Nanobody variants against a cyanobacterial ferritin-like diiron domain-containing protein

The starting design was a 117-residue nanobody (VHH) that could not be placed reliably on its target, a ferritin-like diiron domain-containing protein from Cyanobacteriota. All structures and effects on binding described here came from computation, and none was measured in an experiment.

Target sequence: MTATGSERAMSNLEYDLLTALHHKAEAVKAYETYINDAQSMDSQPCVELFQKLREQDKQQAQEIRQHLQEVMQKGKM

Starting nanobody sequence: QVQLQESGGGLVQPGGSLRLSCAASGSLSSNTIMGWYRQAPGKQRELVAAINTGGRTAYADSVKGRFTISRDNAKNTVYLQMNSLKPEDTAVYYCTALDIDTVDLYWGQGTQVTVSS

Backbone model:
Amino acid sequence: MTATGSERAMSNLEYDLLTALHHKAEAVKAYETYINDAQSMDSQPCVELFQKLREQDKQQAQEIRQHLQEVMQKGKM
Amino acid sequence: QVQLQESGGGLVQPGGSLRLSCAASGSLSSNTIMGWYRQAPGKQRELVAAINTGGRTAYADSVKGRFTISRDNAKNTVYLQMNSLKPEDTAVYYCTALDIDTVDLYWGQGTQVTVSS
Repeated sequence: MTATGSERAMSNLEYDLLTALHHKAEAVKAYETYINDAQSMDSQPCVELFQKLREQDKQQAQEIRQHLQEVMQKGKM
Repeated sequence: QVQLQESGGGLVQPGGSLRLSCAASGSLSSNTIMGWYRQAPGKQRELVAAINTGGRTAYADSVKGRFTISRDNAKNTVYLQMNSLKPEDTAVYYCTALDIDTVDLYWGQGTQVTVSS
């Protein structure tokens, strides 16, 4: 099966959006570890902080994803 | 849970070619972007190429025209054909999969590519 899609010149915008999305996804995963570390130190304030930051990054990642999908589907930049 | 396994790295002379493969095990959603990052010693990771399930591709400027990413959705496998290799392409290449429904980013363990005479 051919898995290759159409080749297009990658715009800086597409590259930036994809890079930003990867950074957010990585941060979301890292906060899981930070929450566990805060729990190990019995620091509920840090647990709550990292939970809040993780949720914010998840929401931002979804927003970035929506814009990236729109830009990539249009195929121009 | 997704596990990624790269293969195809090695030592090659300048101007040569290599083809990297990355097979994913586990459940990937139909909304997953697969790609390759590379990291040279002392440098930040850089996104080299990415491909969505519909086949739309994105490339870093430094590899356009030389590298081609492709994907076999039935095998959950992504490929990176690297042509006209230069010493500056020397790096550890990491396969990635981003499940954008869950916002989970998975990394392979990396495969070394060395371009040297």

Residues are numbered sequentially along each chain, without an antibody numbering scheme. All mutations were in the nanobody, and each variant was compared with its parent, the best design up to that point.

Variant 1, N31->S + R56->K, left predicted binding about the same. The mutations shortened a polar side chain in CDR1 and exchanged one positive residue for another in CDR2. Neither parent nor variant had a dependable position on the target, so no contacts could be assigned, and the starting design remained the parent.

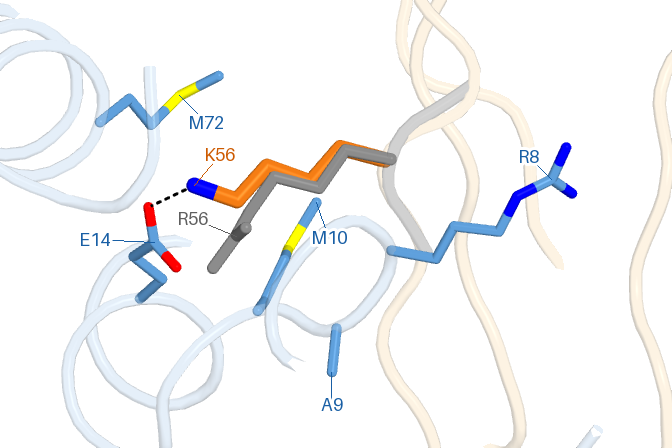
R56->K near target R8, M10, E14 and M72, with the parent laid onto the variant's pose; the old side chain is gray, the new one orange and target residues blue. The close-ups each come from a single predicted structure, whose polar contacts are dashed; the discussion ignores those that don't recur across predictions.

Variant 2, Y59->V + L105->M, made little difference to computed binding. An aromatic ring in CDR2 gave way to a small branched group, and a leucine in CDR3 to the more flexible methionine. Placement on the target stayed uncertain, and neither mutation was kept.

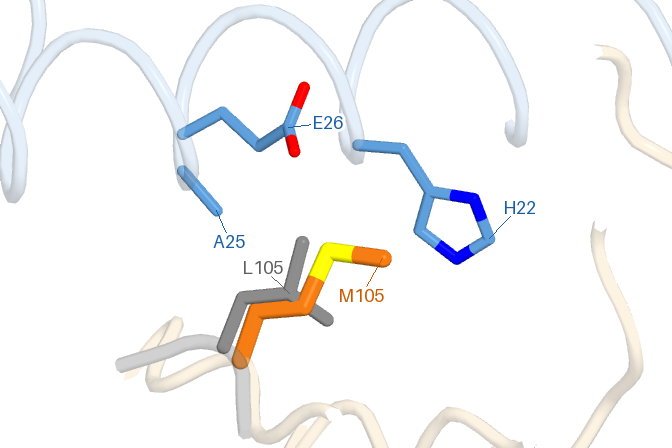
L105->M beside target H22, A25 and E26.

Variant 3, A58->V in CDR2, gave a large predicted gain. With alanine the binding mode had been unresolved, whereas with valine the nanobody took up a well-defined pose in which V58 rested against target E14. Although glutamate ends in a charge, its methylene groups offer a surface for nonpolar packing. Valine's extra methyl groups probably reached that surface and helped seat CDR2 against the helix. This variant became the parent.

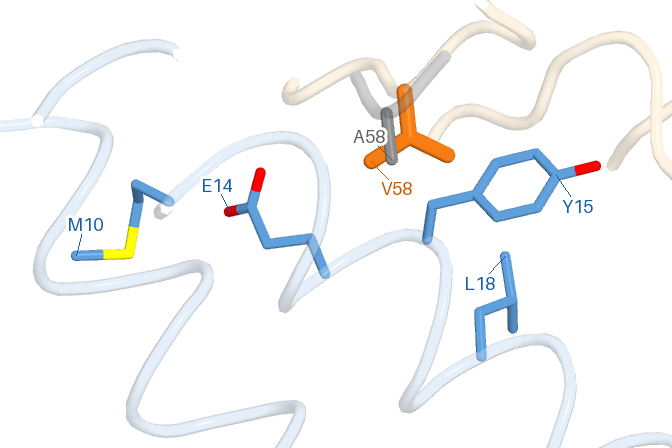
A58->V among target M10, E14, Y15 and L18.

Variant 4, T57->R in CDR2, was computed to be roughly neutral. Threonine had only grazed target E14, and arginine found no lasting contact. A positive charge near a glutamate might seem useful, but this side chain probably pointed away from the interface. The parent was retained.

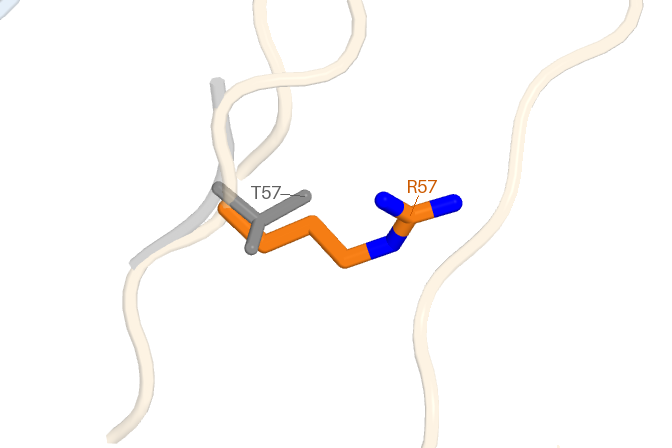
T57->R, with no target residue near enough to be drawn.

Variant 5, R56->A in CDR2, was a poorer predicted binder. Arginine had formed a salt bridge with target E14, lain against M72, G75 and K76, and hydrogen-bonded to the G75 backbone. Alanine kept only a faint contact with M72. The loss suggested that position 56 needed enough reach and polarity to link E14 with the target's C-terminal segment. The mutation was dropped.

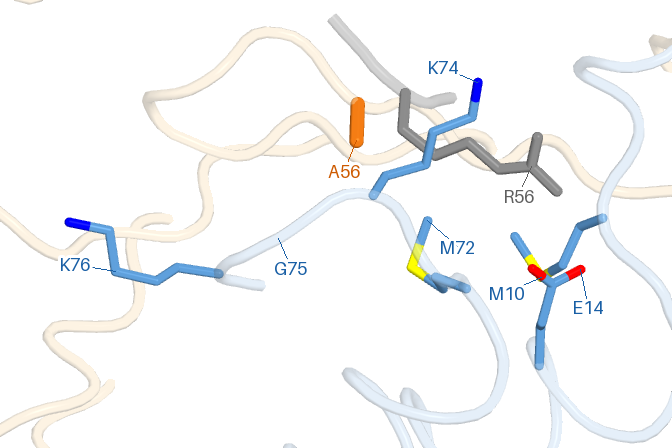
R56->A with target E14, M72, G75 and K76.

In variant 6, R56->H + I100->L, computed binding went up. In CDR2, histidine replaced the salt bridge to target E14 with a hydrogen bond and packed against E14, M72 and G75, giving up arginine's bond to the G75 backbone. In CDR3, isoleucine had touched target R65 and Q69, while leucine packed against R65 and hydrogen-bonded to it through the nanobody backbone. Moving the side-chain branch away from the main chain may have let the loop settle against R65, but the contributions of the two mutations could not be separated. Both were carried forward.

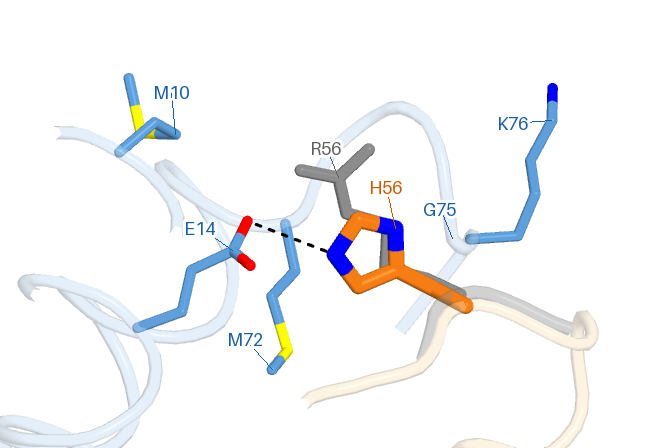
R56->H near target M10, E14, M72, G75 and K76.

Variant 7, H56->R + V58->Y, produced a large predicted loss. Arginine regained its salt bridge with target E14 and its bond to the G75 backbone. Tyrosine, however, left valine's site on target E14 and Y15 and lay against M10. The whole pose shifted, separating framework A60 from target Y15 and breaking the hydrogen bond from framework K64 to target S11. Since arginine had been accommodated in an earlier parent, the likelier cause was a ring too bulky for position 58, although tyrosine was not tested alone. The parent was unchanged.

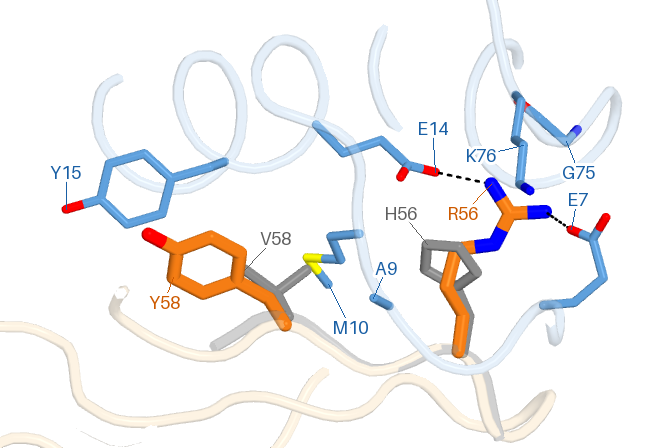
H56->R + V58->Y with target M10, E14, Y15, G75 and K76, the parent laid onto the variant's pose.

Variant 8, V58->I + V103->I, was predicted to improve binding. Each mutation added a single carbon to a branched aliphatic side chain. I58 kept valine's contacts with target E14 and Y15 and extended to L18. In CDR3, V103 had only brushed target L21, A25, A61 and Q62, whereas I103 packed against A61, Q62 and R65. Nanobody N52 also came to rest on target M72. Modest growth appeared to fill space without disturbing the pose, though either mutation or both could have been responsible. This variant became the parent.

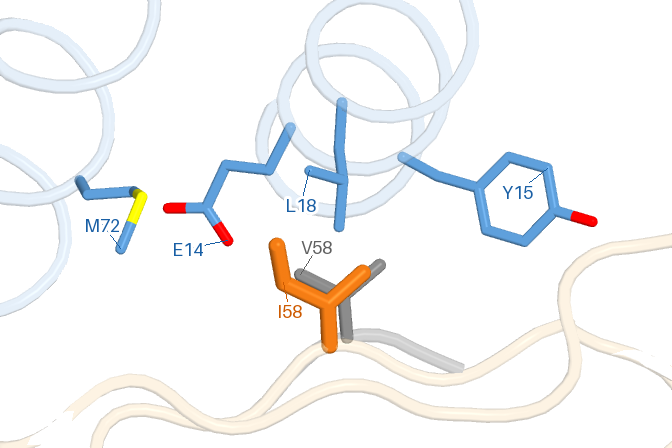
V58->I among target E14, Y15, L18 and M72.

Variant 9, L100->R in CDR3, was computed to be unfavorable. Arginine preserved both the packing and the backbone hydrogen bond to target R65, so the contacts at position 100 did not themselves explain the result. Nearby, nanobody I103 lost contact with target R65 and met A25. Placing a positive charge beside R65 may have caused repulsion and nudged the loop. Leucine was retained.

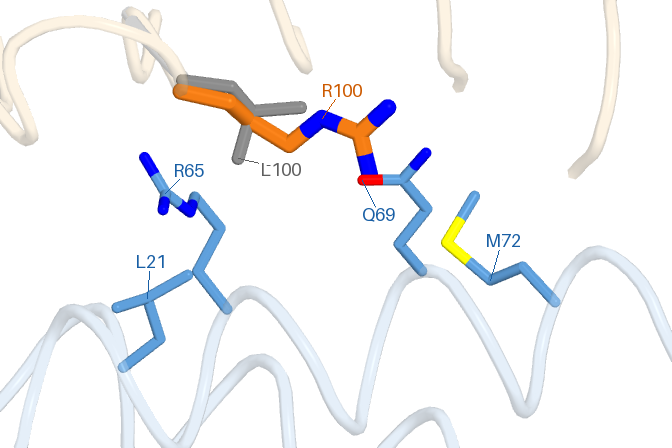
L100->R beside target L21, R65, Q69 and M72.

With variant 10, L100->Q + L105->Y, computed binding went down. Glutamine made the same contacts with target R65 as leucine had. Y105 kept leucine's packing on target H22 and E26, adding a hydrogen bond to H22 and contact with A25, and the backbone of nanobody D101 gained a bond to target Q62. Against this, framework W107 lost its hydrogen bond and packing with target E26, and nanobody I103 exchanged target R65 for A25. The larger tyrosine may have made its contacts at a neighbor's expense, or polar glutamine may have suited position 100 less well. Neither was kept.

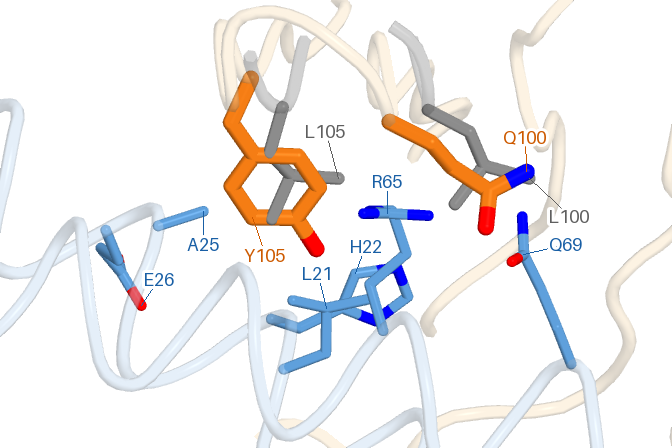
L100->Q + L105->Y with target H22, A25, E26, R65 and Q69.

Variant 11, H56->R + D101->N, was predicted to bind about as well as the parent. Histidine had hydrogen-bonded to target E14 and packed against E14, M72 and K76. Arginine instead formed a salt bridge with E14 and bonded to the backbone of M72 and G75. In CDR3, residue 101 held target R65 through its own backbone with either side chain. A salt bridge between framework D61 and target R8 disappeared. Unless opposing effects cancelled, histidine and arginine served comparably at position 56. The parent stayed in place.

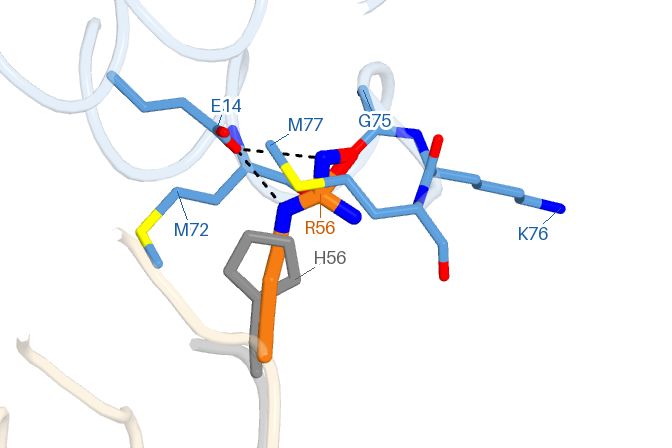
H56->R near target E14, M72, G75, K76 and M77.

Variant 12, L98->V + L105->V, was predicted to impair binding. In CDR3, L98 had covered target L21 and H22, but V98 reached only H22. At position 105, valine kept target E26 and traded H22 for A25. Nanobody L100 picked up a contact with target Q69. The shorter side chains probably covered the helix around H22 less completely, although the cost could not be assigned to either alone. Both leucines were retained.

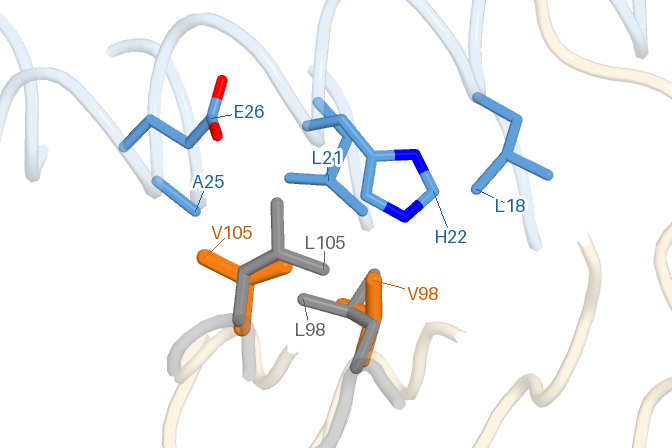
L98->V + L105->V along target L18, L21, H22, A25 and E26.

Variant 13, T57->K in CDR2, brought no appreciable change in computed binding. Lysine, like threonine, only skimmed target E14, and the salt bridge from nanobody D61 to target R8 was lost. Together with the arginine variant at this position, the result suggested that residue 57 was poorly placed to use the charge of E14. The mutation was not carried forward.

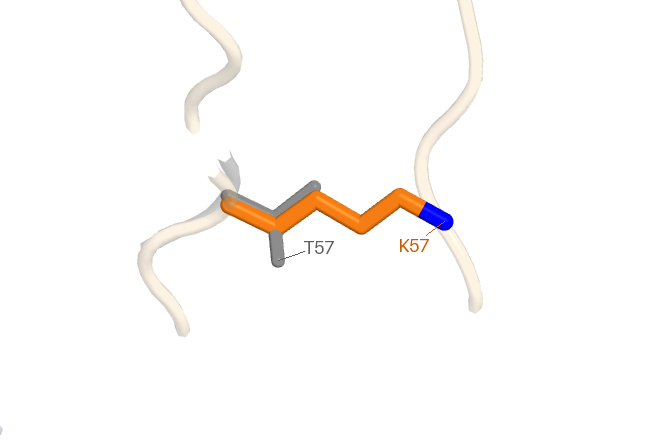
T57->K, with no target residue within drawing distance.

Variant 14, I58->W + L105->Q, was a much poorer predicted binder. Tryptophan kept isoleucine's contacts with target E14 and L18, hydrogen-bonded to the E14 backbone and reached L68 and M72, but lost Y15. Its CDR2 neighbors lost packing as well, N52 with target M72 and H56 with target E14. Q105 kept target H22 and exchanged E26 for A25. Elsewhere, nanobody L47 met target H22, nanobody I103 moved from R65 to A25, and nanobody D104 came close to the like-charged target E32. Crowding by the indole ring would agree with the tyrosine result at position 58, but the changes in CDR3 may also have contributed. The variant was discarded.

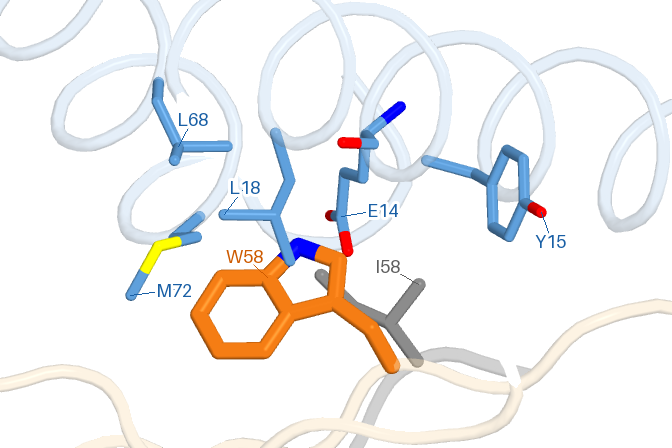
I58->W among target E14, Y15, L18, L68 and M72.

Variant 15, Y59->F in CDR2, left predicted binding essentially level. Either ring made only glancing contact with target Y15, so the hydroxyl group appeared dispensable. Framework L47 gained contact with target T19, while framework D61 lost its salt bridge with target R8. The parent was retained.

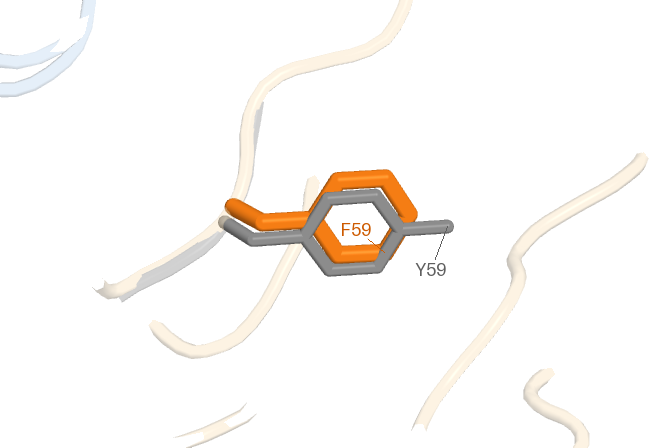
Y59->F, with no target residue close enough to appear.

Variant 16, G54->H + I103->L, gave neither a clear predicted gain nor a clear loss. G54 in CDR2 had scarcely reached target K76, and histidine formed no stable contact. L103 packed against target A61, Q62 and R65 just as isoleucine had, suggesting that this site accepted either shape of aliphatic side chain. Neither mutation was adopted.

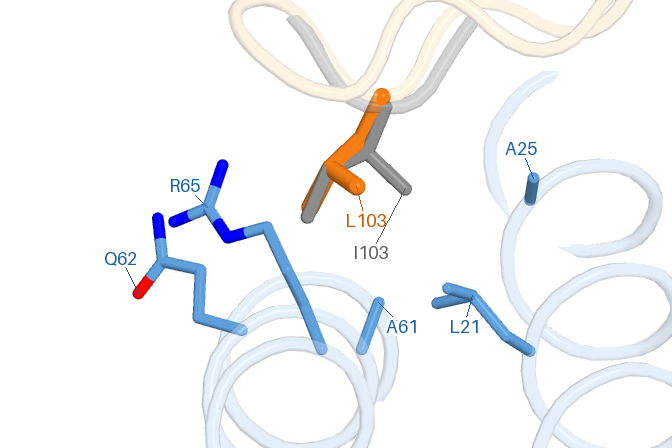
I103->L beside target L21, A25, A61, Q62 and R65.

The best design overall was variant 8, which differed from the start by R56->H + A58->I + I100->L + V103->I. It was a far better predicted binder than the starting design, and its interface was modelled with confidence.

Final nanobody sequence: QVQLQESGGGLVQPGGSLRLSCAASGSLSSNTIMGWYRQAPGKQRELVAAINTGGHTIYADSVKGRFTISRDNAKNTVYLQMNSLKPEDTAVYYCTALDLDTIDLYWGQGTQVTVSS

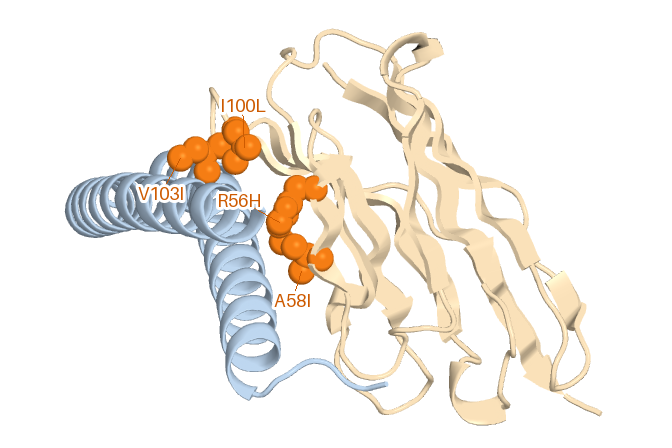
The whole final complex, with the target in pale blue, the nanobody in pale orange and the side chains that differ from the start as orange spheres.

Taken together, the predictions favored a binder that covered the target's helical surface with medium-sized aliphatic side chains, supported by polar contacts. The clearest preference was at nanobody position 58, facing target E14, Y15 and L18. Valine in place of alanine was enough to establish a pose, and isoleucine reached further, whereas both variants with a large aromatic residue there suffered large predicted losses. Position 56 favored histidine or arginine, each able to bond with target E14 while reaching M72, over alanine.

In CDR3, the predictions favored leucines at 98 and 105 over target L21, H22 and E26, leucine at 100 against R65, and isoleucine or leucine at 103 against A61, Q62 and R65, although much of this evidence came from paired mutations. The backbone of residues 100 and 101 also held target R65. Other nanobody residues completed the modelled interface without being varied: I33 on target L18 and M72, N52 on M72, Y37 on H22, R45 and W107 on E26, L47 and A60 on Y15, and K64 on S11. The substitutions tried at 54, 57 and 59 offered little, and the salt bridge from D61 to target R8 was lost repeatedly without evident cost. The predictions argued against a positive charge at 100, shortening the leucines at 98 and 105 together, and bulky side chains that gained contacts of their own while neighboring residues lost theirs.